The binder covers a surface of a MIP18 family-like domain-containing protein that runs from an acidic helix near the N-terminus, across a short strand and nearby loops, to a helical stretch near the C-terminus. Charged side chains lie beside hydrophobic patches and exposed backbone.

Target sequence: MATDEQKEKILTALENVIDPELGIDIVNLGLVYDVDLDEDGLATVNMTLTTMGCPLTDYLSDQINTALKVLPEVDDVDIELVWYPQWTPEMMSRYARISLGIG

The starting design, an antibody Fv: VH: EVQLVESGGGLVQPGGSLKLSCAASGFRLRLYSINWVRQAPGKGLEWVARIDNVFDLYDTYYADSVKDRFTISRDDSKNTAYLQMNNLKTEDTAVYYCARKTIYRLGGWDYWGQGTLVTVSS VL: QTVVTQEPSLTVSPGGTVTLTCGSSTGAVTGRHRPNWVQQKPGQAPRGLIGSTSYRLSGTPARFSGSLLGGKAALTLSGVQPEDEAEYYCLLEYGGYAVFGGGTKLTVL

Here is the predicted structure of the unmutated complex.
Amino acid sequence: MATDEQKEKILTALENVIDPELGIDIVNLGLVYDVDLDEDGLATVNMTLTTMGCPLTDYLSDQINTALKVLPEVDDVDIELVWYPQWTPEMMSRYARISLGIG
Amino acid sequence: EVQLVESGGGLVQPGGSLKLSCAASGFRLRLYSINWVRQAPGKGLEWVARIDNVFDLYDTYYADSVKDRFTISRDDSKNTAYLQMNNLKTEDTAVYYCARKTIYRLGGWDYWGQGTLVTVSS
Amino acid sequence: QTVVTQEPSLTVSPGGTVTLTCGSSTGAVTGRHRPNWVQQKPGQAPRGLIGSTSYRLSGTPARFSGSLLGGKAALTLSGVQPEDEAEYYCLLEYGGYAVFGGGTKLTVL
């Protein structure tokens, strides 16, 4: 199980993963539900999408792998898509809502 | 080890001021929102104020009972949140706790400090 | 003004099951209120148990579960232990504000 410091490093790195349609990173979009890192260096990202079955999944998988493998503690990445609870716009940070003109 | 330590409580006369500190260790405060919660002797918990993290633009919120008298702030370089309390009243007498809220949208108020006592009395 | 309502007290036998509820004066409680459950034993600081309706916070025993039930947030303790005797507060978020309930004193007899 990851320490709070390890989780913070992973989340900070995921700020570099930008949704290309919205121009906002996946952390500020509220898409990341949880992260973990095991003793073997496997990082797990539990996340959702705003649209199910979107081809963007492959793009995001590549971006997440790239962003996290910069970290010396991370050897491999597992992305677990979850659909519960259902994402809503209220899950976005205030930064994201202002950037998108929603408030 | 995640810890929150409140300080700055004490005895003060009505109309006086105190500044409470909430020193965080074991995590980077920048990524977390901080709440102040108080508990009057023999009473339940009452939310006082919140200051959000960097992602929520450090927004501040106050309970109506303390609005315009209390100011919440933070200094992320010192890993510390603060509660400036002005124009104190006897009904402000309580143990003041700080609590962090997890950075994930699917989380909650996971760590609480041990509290600092504020007594407002003539 | 917004009021969050909890049962003032409940009693349960060791090994029993009890459900505490948390209602809002504004209407039905939903996930948007992000219900949290907090335990406080006498003379101790509060301890977070459940966040975001059902998310078990670090160190929370599996016998504690959270849900939405009948327009209220609910905390269910299954297989209650003597050490679960405590005061239990819920809190609901309303945008930037939070409101605590009055607390439920749980007695284990």

Numbering is sequential along each chain, not by an antibody scheme. Binder residues are marked VH or VL, and unmarked residues belong to the target. All structures and changes in binding are predictions, with nothing measured. Each design is compared with its parent, the best design up to that point.

## Design 1: VL R34F

VL Arg34, in CDR-L1, has no stable contact with the target. Changing it to phenylalanine leaves predicted binding about the same. The ring does not engage the target either, and the loss of VH Phe55 packing against Val27 and VH Leu57 against Tyr95 has no evident cost. The parent is kept.

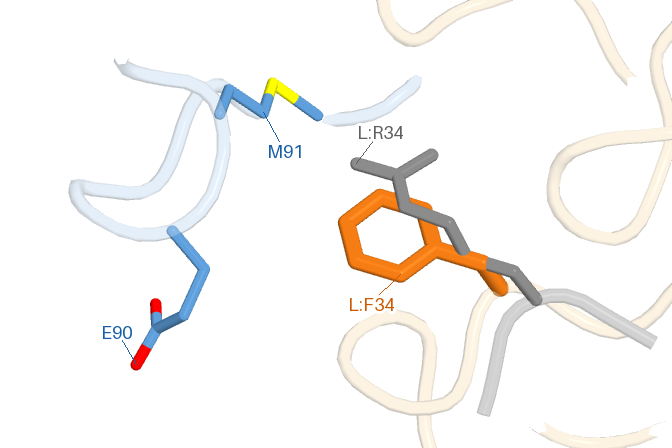
VL R34F near Glu90 and Met91, with the old side chain in gray, the new one in orange and target residues in blue. Each close-up shows one of several predicted models, with close polar atoms joined by dashes; the text counts only contacts that most of the models share.

## Design 2: VH D56Q and L106W

VH Asp56 in CDR-H2 hydrogen-bonds to the Arg94 backbone, and VH Leu106 in CDR-H3 rests against Tyr33 and Pro85. With glutamine and tryptophan in their places, the design is a far poorer predicted binder and is dropped. The complex cannot be modelled reliably, so no new contacts can be described. A lost hydrogen bond or an oversized ring could be responsible.

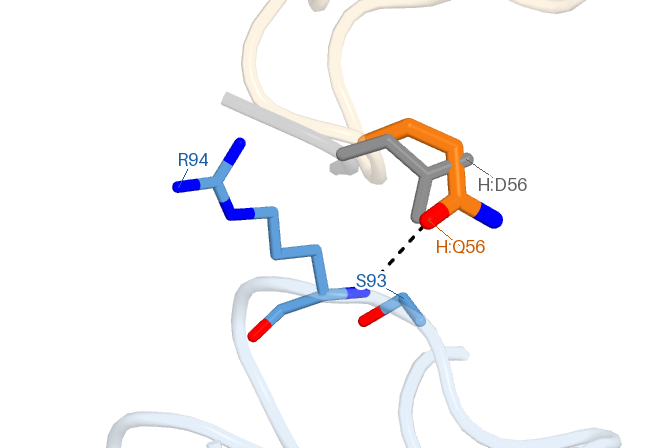
VH D56Q beside Ser93 and Arg94.

## Design 3: VH R28T

VH Arg28, in CDR-H1, hydrogen-bonds to Glu8 through its own backbone. Threonine here is predicted to improve binding, and this design becomes the parent. The backbone bond stays, and the new hydroxyl also bonds to Glu8. A short polar side chain probably suits a carboxylate held so close to the main chain.

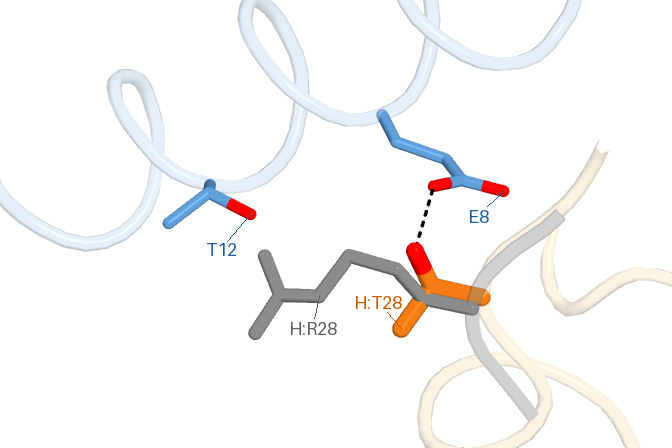
VH R28T with Glu8 and Thr12.

## Design 4: VL G31D

VL Gly31, in CDR-L1, makes no lasting contact with the target. With aspartate there, the modelled interaction gets stronger, and the mutation is carried forward. The new side chain only grazes Tyr84. A polar interaction with the tyrosine hydroxyl is plausible, but so faint a contact does not fully explain the gain.

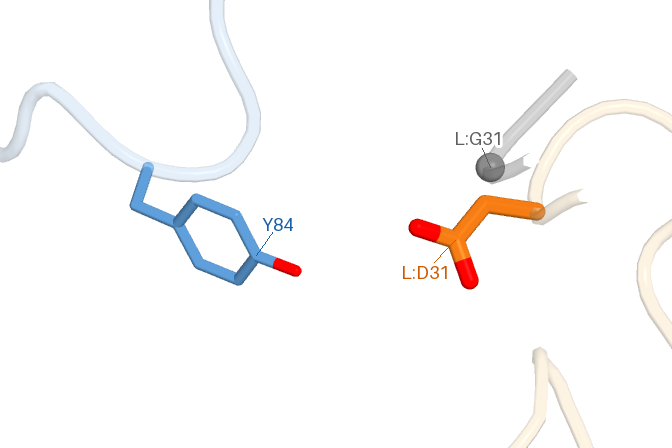
VL G31D and Tyr84.

## Design 5: VH Y32R and Y104R

Arginine replaces both VH Tyr32 in CDR-H1, which lies against Glu8 and hydrogen-bonds to it, and VH Tyr104 in CDR-H3, which touches Lys7 and Leu11. The modelled interface deteriorates sharply, and the parent stands.

Salt bridges do form, from VH Arg32 to Asp4 and Glu8 and from VH Arg104 to Asp34. Elsewhere, packing increases along the N-terminal helix, while contacts with Val27, Tyr33 and Tyr95 are lost. Complementary charge seems a poor substitute for the rings, though the cost cannot be divided between the mutations.

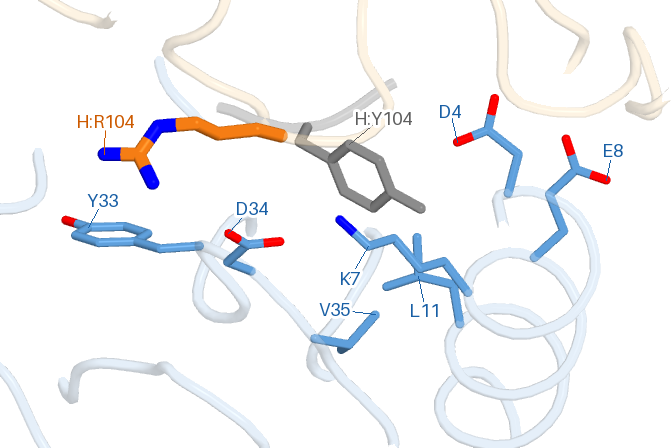
VH Y104R among Lys7, Leu11, Tyr33 and Asp34.

## Design 6: VL R32N

VL Arg32 in CDR-L1 forms a salt bridge with Glu90. Mutation to asparagine is predicted to be harmless, with no real gain, and is not adopted. The shorter side chain no longer holds on to the target, which suggests that the bridge contributes little, as is common for ion pairs exposed to water.

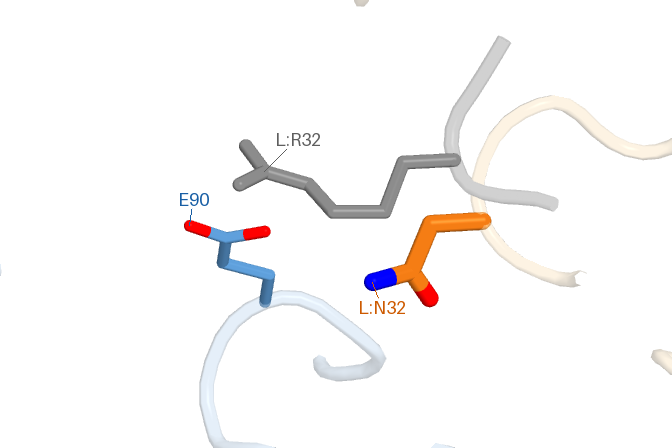
VL R32N and Glu90.

## Design 7: VH F55Y and Y104L

VH Phe55 in CDR-H2 sits against Glu15 and Val27 and shares a main-chain hydrogen bond with Tyr95, while VH Tyr104 touches Lys7 and Leu11. Changing them to tyrosine and leucine gives a better predicted binder, which becomes the parent.

VH Tyr55 keeps the old contacts and adds a hydrogen bond to Glu15. VH Leu104 lies against Asp34, and neighboring VH Ile103 gains contact with Glu8. The added hydroxyl is an appealing explanation, but either mutation could supply the benefit.

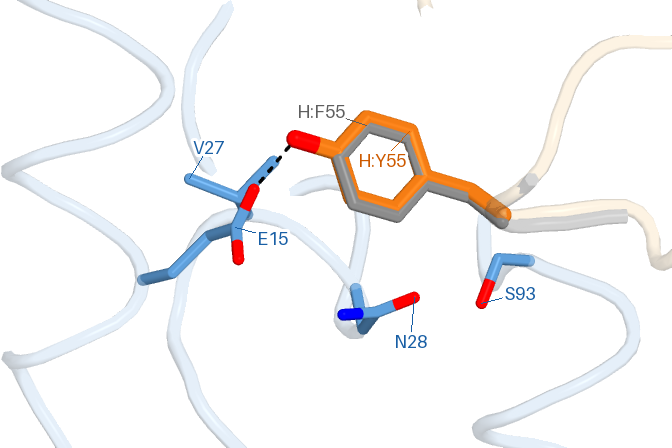
VH F55Y with Glu15, Val27, Asn28 and Ser93.

## Design 8: VH L104R

VH Leu104, which contacts Asp34, becomes arginine. This is predicted to impair binding severely, so leucine stays. The arginine forms a salt bridge with Asp34 and touches Tyr33, but it also comes close to positively charged Lys7, and VH Tyr55 loses contact with Val27. Repulsion and the cost of partly burying a charge probably outweigh the bridge. A poor fit for arginine here would also agree with design 5.

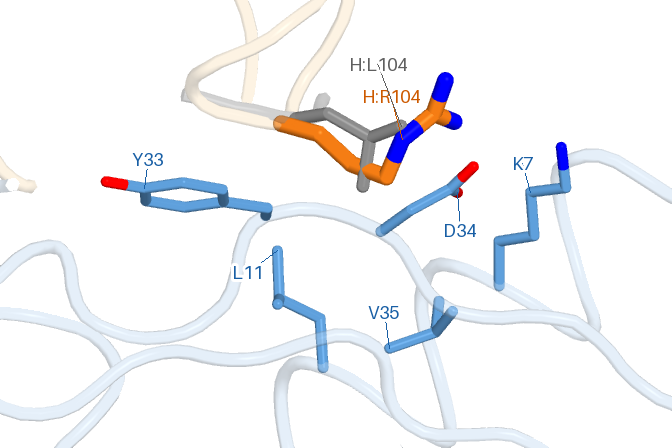
VH L104R among Lys7, Leu11, Tyr33 and Asp34.

## Design 9: VH L31E and R105S

VH Leu31 in CDR-H1 leans on Glu8. VH Arg105 in CDR-H3 hydrogen-bonds to the backbone of Met91 and Met92, close to the like charge of Arg97. With glutamate and serine substituted, the modelled interaction gets much weaker, and neither is kept.

VH Glu31 lies near acidic Glu15, while VH Ser105 instead touches Gly30 and bonds to the Val32 backbone. VH Tyr32 also loses its bond to Glu8. Both charge repulsion and the lost hold on the methionine backbone may contribute.

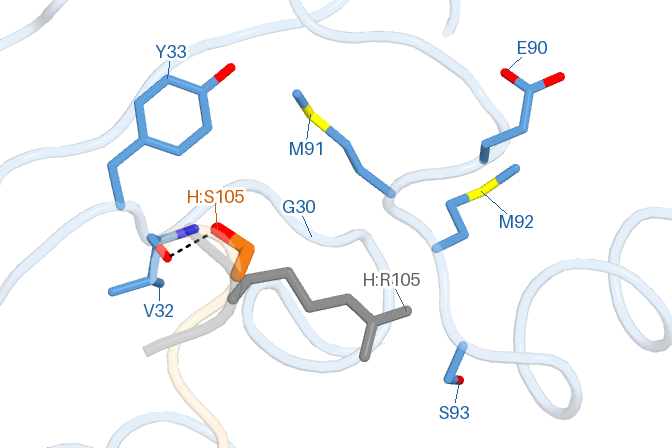
VH R105S with Gly30, Val32, Met91 and Met92.

## Design 10: VH Y55V

The ring of VH Tyr55 covers Glu15 and Val27, and its hydroxyl bonds to Glu15. Valine in its place is predicted to be very harmful and is rejected. The main-chain bond to Tyr95 survives, but the side chain now touches only Ser93, and VH Tyr32 comes away from Glu8. Valine is probably too short to span this part of the site.

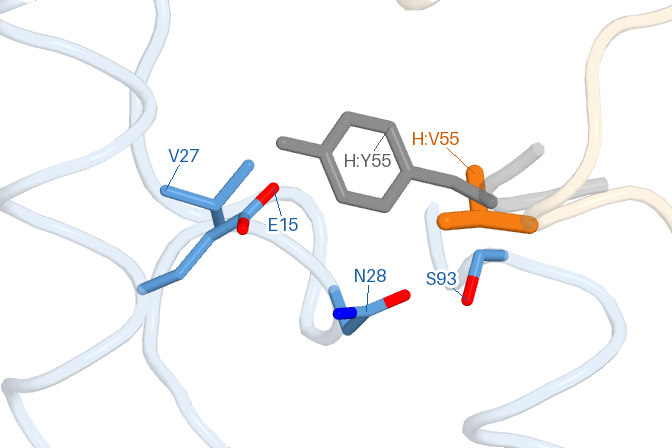
VH Y55V with Glu15, Val27, Asn28 and Ser93.

## Design 11: VH Y32L

Leucine replaces VH Tyr32, which both contacts Glu8 and hydrogen-bonds to it. The result is a poorer predicted binder, leaving the parent in place. VH Leu32 finds no stable partner, and VH Thr28, though pressed against Glu8, loses its backbone bond to it. A new salt bridge from VH Arg30 to Glu15 does not make up the difference. The tyrosine likely helps seat CDR-H1 on the helix.

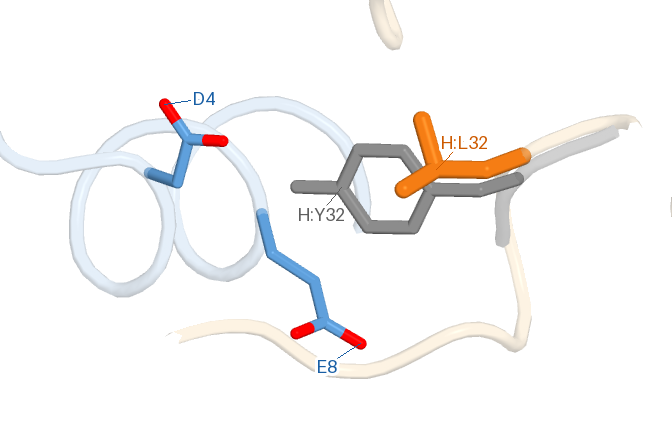
VH Y32L near Asp4 and Glu8.

## Design 12: VH L106F

VH Leu106, nestled against Tyr33 and Pro85, becomes phenylalanine. The modelled interaction is about as strong as before, and the mutation is not carried forward. VH Phe106 contacts Tyr33 and Asp34 and forms a main-chain bond with Tyr33. Gains elsewhere, including a VH Arg30 salt bridge to Glu15, may be offset by lost hydrogen bonds from VH Tyr32 to Glu8 and VH Arg105 to Met91.

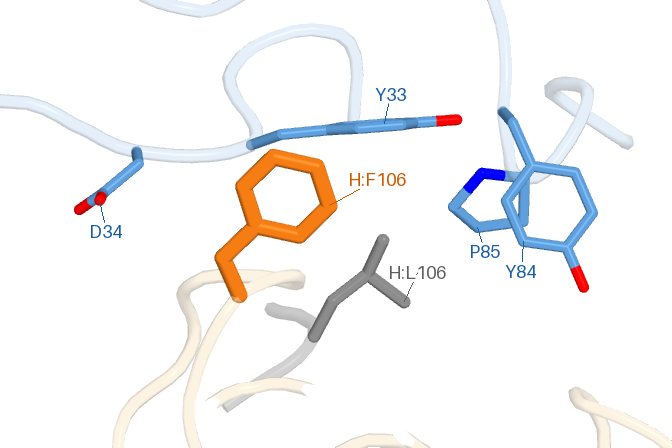
VH L106F with Tyr33, Asp34, Tyr84 and Pro85, the old binder superimposed on the new pose.

## Design 13: VH I103P and L106I

In CDR-H3, VH Ile103 touches Glu8 and Leu11, and VH Leu106 touches Tyr33 and Pro85. When they become proline and isoleucine, the modelled interface improves, and this design takes over as the parent.

VH Pro103 keeps the Leu11 contact, and VH Ile106 keeps Tyr33 and Pro85. Between them, VH Leu104 moves from Asp34 to hydrophobic Leu11 and Val32, and VH Arg105 settles against Met91. Proline may stiffen the loop in a shape that fits better, although its effect is not separated from that of isoleucine.

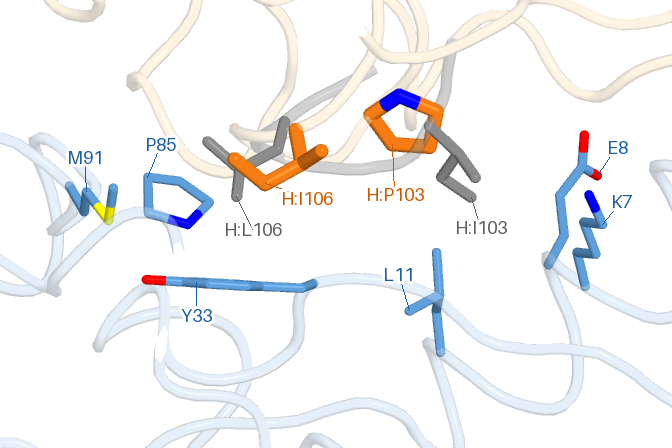
VH I103P and L106I with Glu8, Leu11, Tyr33, Pro85 and Met91.

## Design 14: VL R32G

VL Arg32 now lies along Glu90 as well as forming the salt bridge. Replacing it with glycine is predicted to be neutral, and the parent is retained. Glycine makes no lasting contact, so, as with asparagine, the pairing with Glu90 appears dispensable.

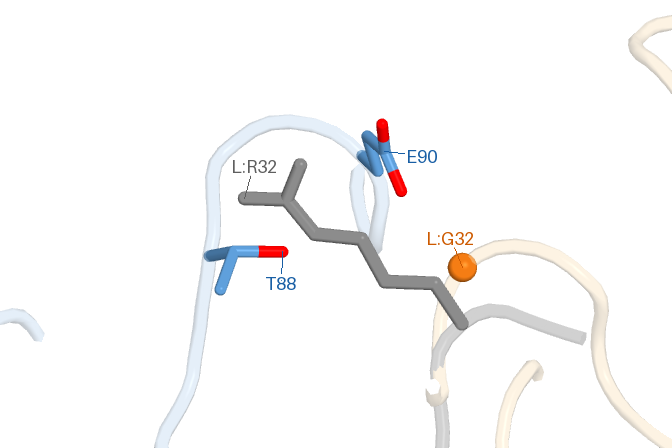
VL R32G near Thr88 and Glu90.

## Design 15: VH R105G

VH Arg105 rests on Met91 and hydrogen-bonds to the backbone of Met91 and Met92. Glycine here makes a far poorer predicted binder and is discarded. The position loses its hold on the target, VH Pro103 leaves Leu11, and VH Leu104 leaves Val32. The arginine probably anchors CDR-H3, and glycine's flexibility may loosen the loop further. Losing this anchor could also account for design 9.

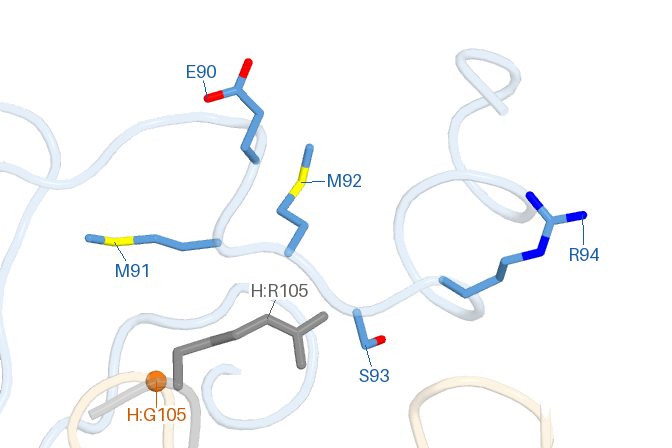
VH R105G beside the target segment from Glu90 to Arg94.

## Design 16: VH Y55R and I106N

VH Tyr55 contacts Glu15 and Val27, hydrogen-bonds to Glu15, and bonds through its backbone to Ser93 and Tyr95. VH Ile106 sits on Tyr33 and Pro85. Substituting arginine and asparagine is predicted to impair binding, so the parent remains.

VH Arg55 forms a salt bridge with Glu15 and keeps the Val27 and Tyr95 contacts. VH Asn106 trades Pro85 for Asp34 and adds a main-chain bond with Tyr33. Meanwhile VH Arg105 loses its bonds to Met91 and Met92, and VH Pro103 leaves Leu11. This disturbance of CDR-H3 may explain the result, but neither mutation is tested alone.

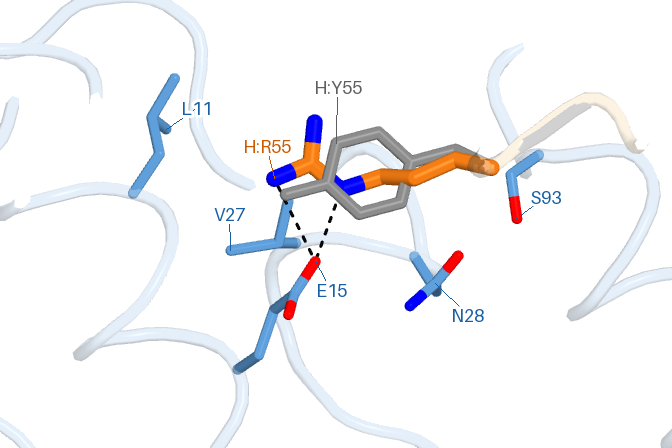
VH Y55R with Leu11, Glu15, Val27, Asn28 and Ser93.

## The final design

Design 13 is the best of the series and a far better predicted binder than the start. It carries VH R28T, F55Y, I103P, Y104L and L106I, together with VL G31D. In its confidently modelled interface, VL Asp31 hydrogen-bonds to Tyr84, and VL Tyr55 in CDR-L2 touches and hydrogen-bonds to Asp34.

Final sequences: VH: EVQLVESGGGLVQPGGSLKLSCAASGFTLRLYSINWVRQAPGKGLEWVARIDNVYDLYDTYYADSVKDRFTISRDDSKNTAYLQMNNLKTEDTAVYYCARKTPLRIGGWDYWGQGTLVTVSS VL: QTVVTQEPSLTVSPGGTVTLTCGSSTGAVTDRHRPNWVQQKPGQAPRGLIGSTSYRLSGTPARFSGSLLGGKAALTLSGVQPEDEAEYYCLLEYGGYAVFGGGTKLTVL

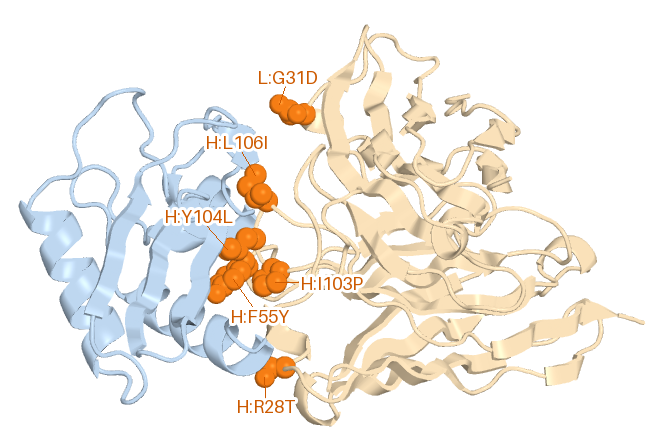
The whole final complex, with the target in pale blue, the binder in pale orange and side chains that differ from the start as orange spheres.

## What this target wants from a binder

The predictions favor an interface carried mainly by VH. Single mutations point most clearly to VH Arg105, which grips the backbone of Met91 and Met92, and to a large side chain at VH 55, preferably tyrosine, that reaches Glu15 and Val27. Around Glu8 they favor neutral hydrogen-bond donors, VH Thr28 and VH Tyr32.

In CDR-H3, the preferred combination is proline, leucine and isoleucine at VH 103, 104 and 106, covering Leu11, Val32, Tyr33 and Pro85, though these residues enter through paired mutations. Aspartate at VL 31 is predicted to help, while VL 32 tolerates losing its salt bridge. The best design also retains VH Asp56, VH Leu57 and VH Asp59 around Arg94, and VH Arg100 against Asp4, none of them tested alone.

The predictions argue against small side chains at VH 55 or 105, leucine at VH 32 and arginine at VH 104. Evidence against glutamate at VH 31 and tryptophan or asparagine at VH 106 comes only from paired mutations. Although much of this surface is acidic, an added salt bridge does not appear to repay lost packing or lost hydrogen bonds to the target's backbone.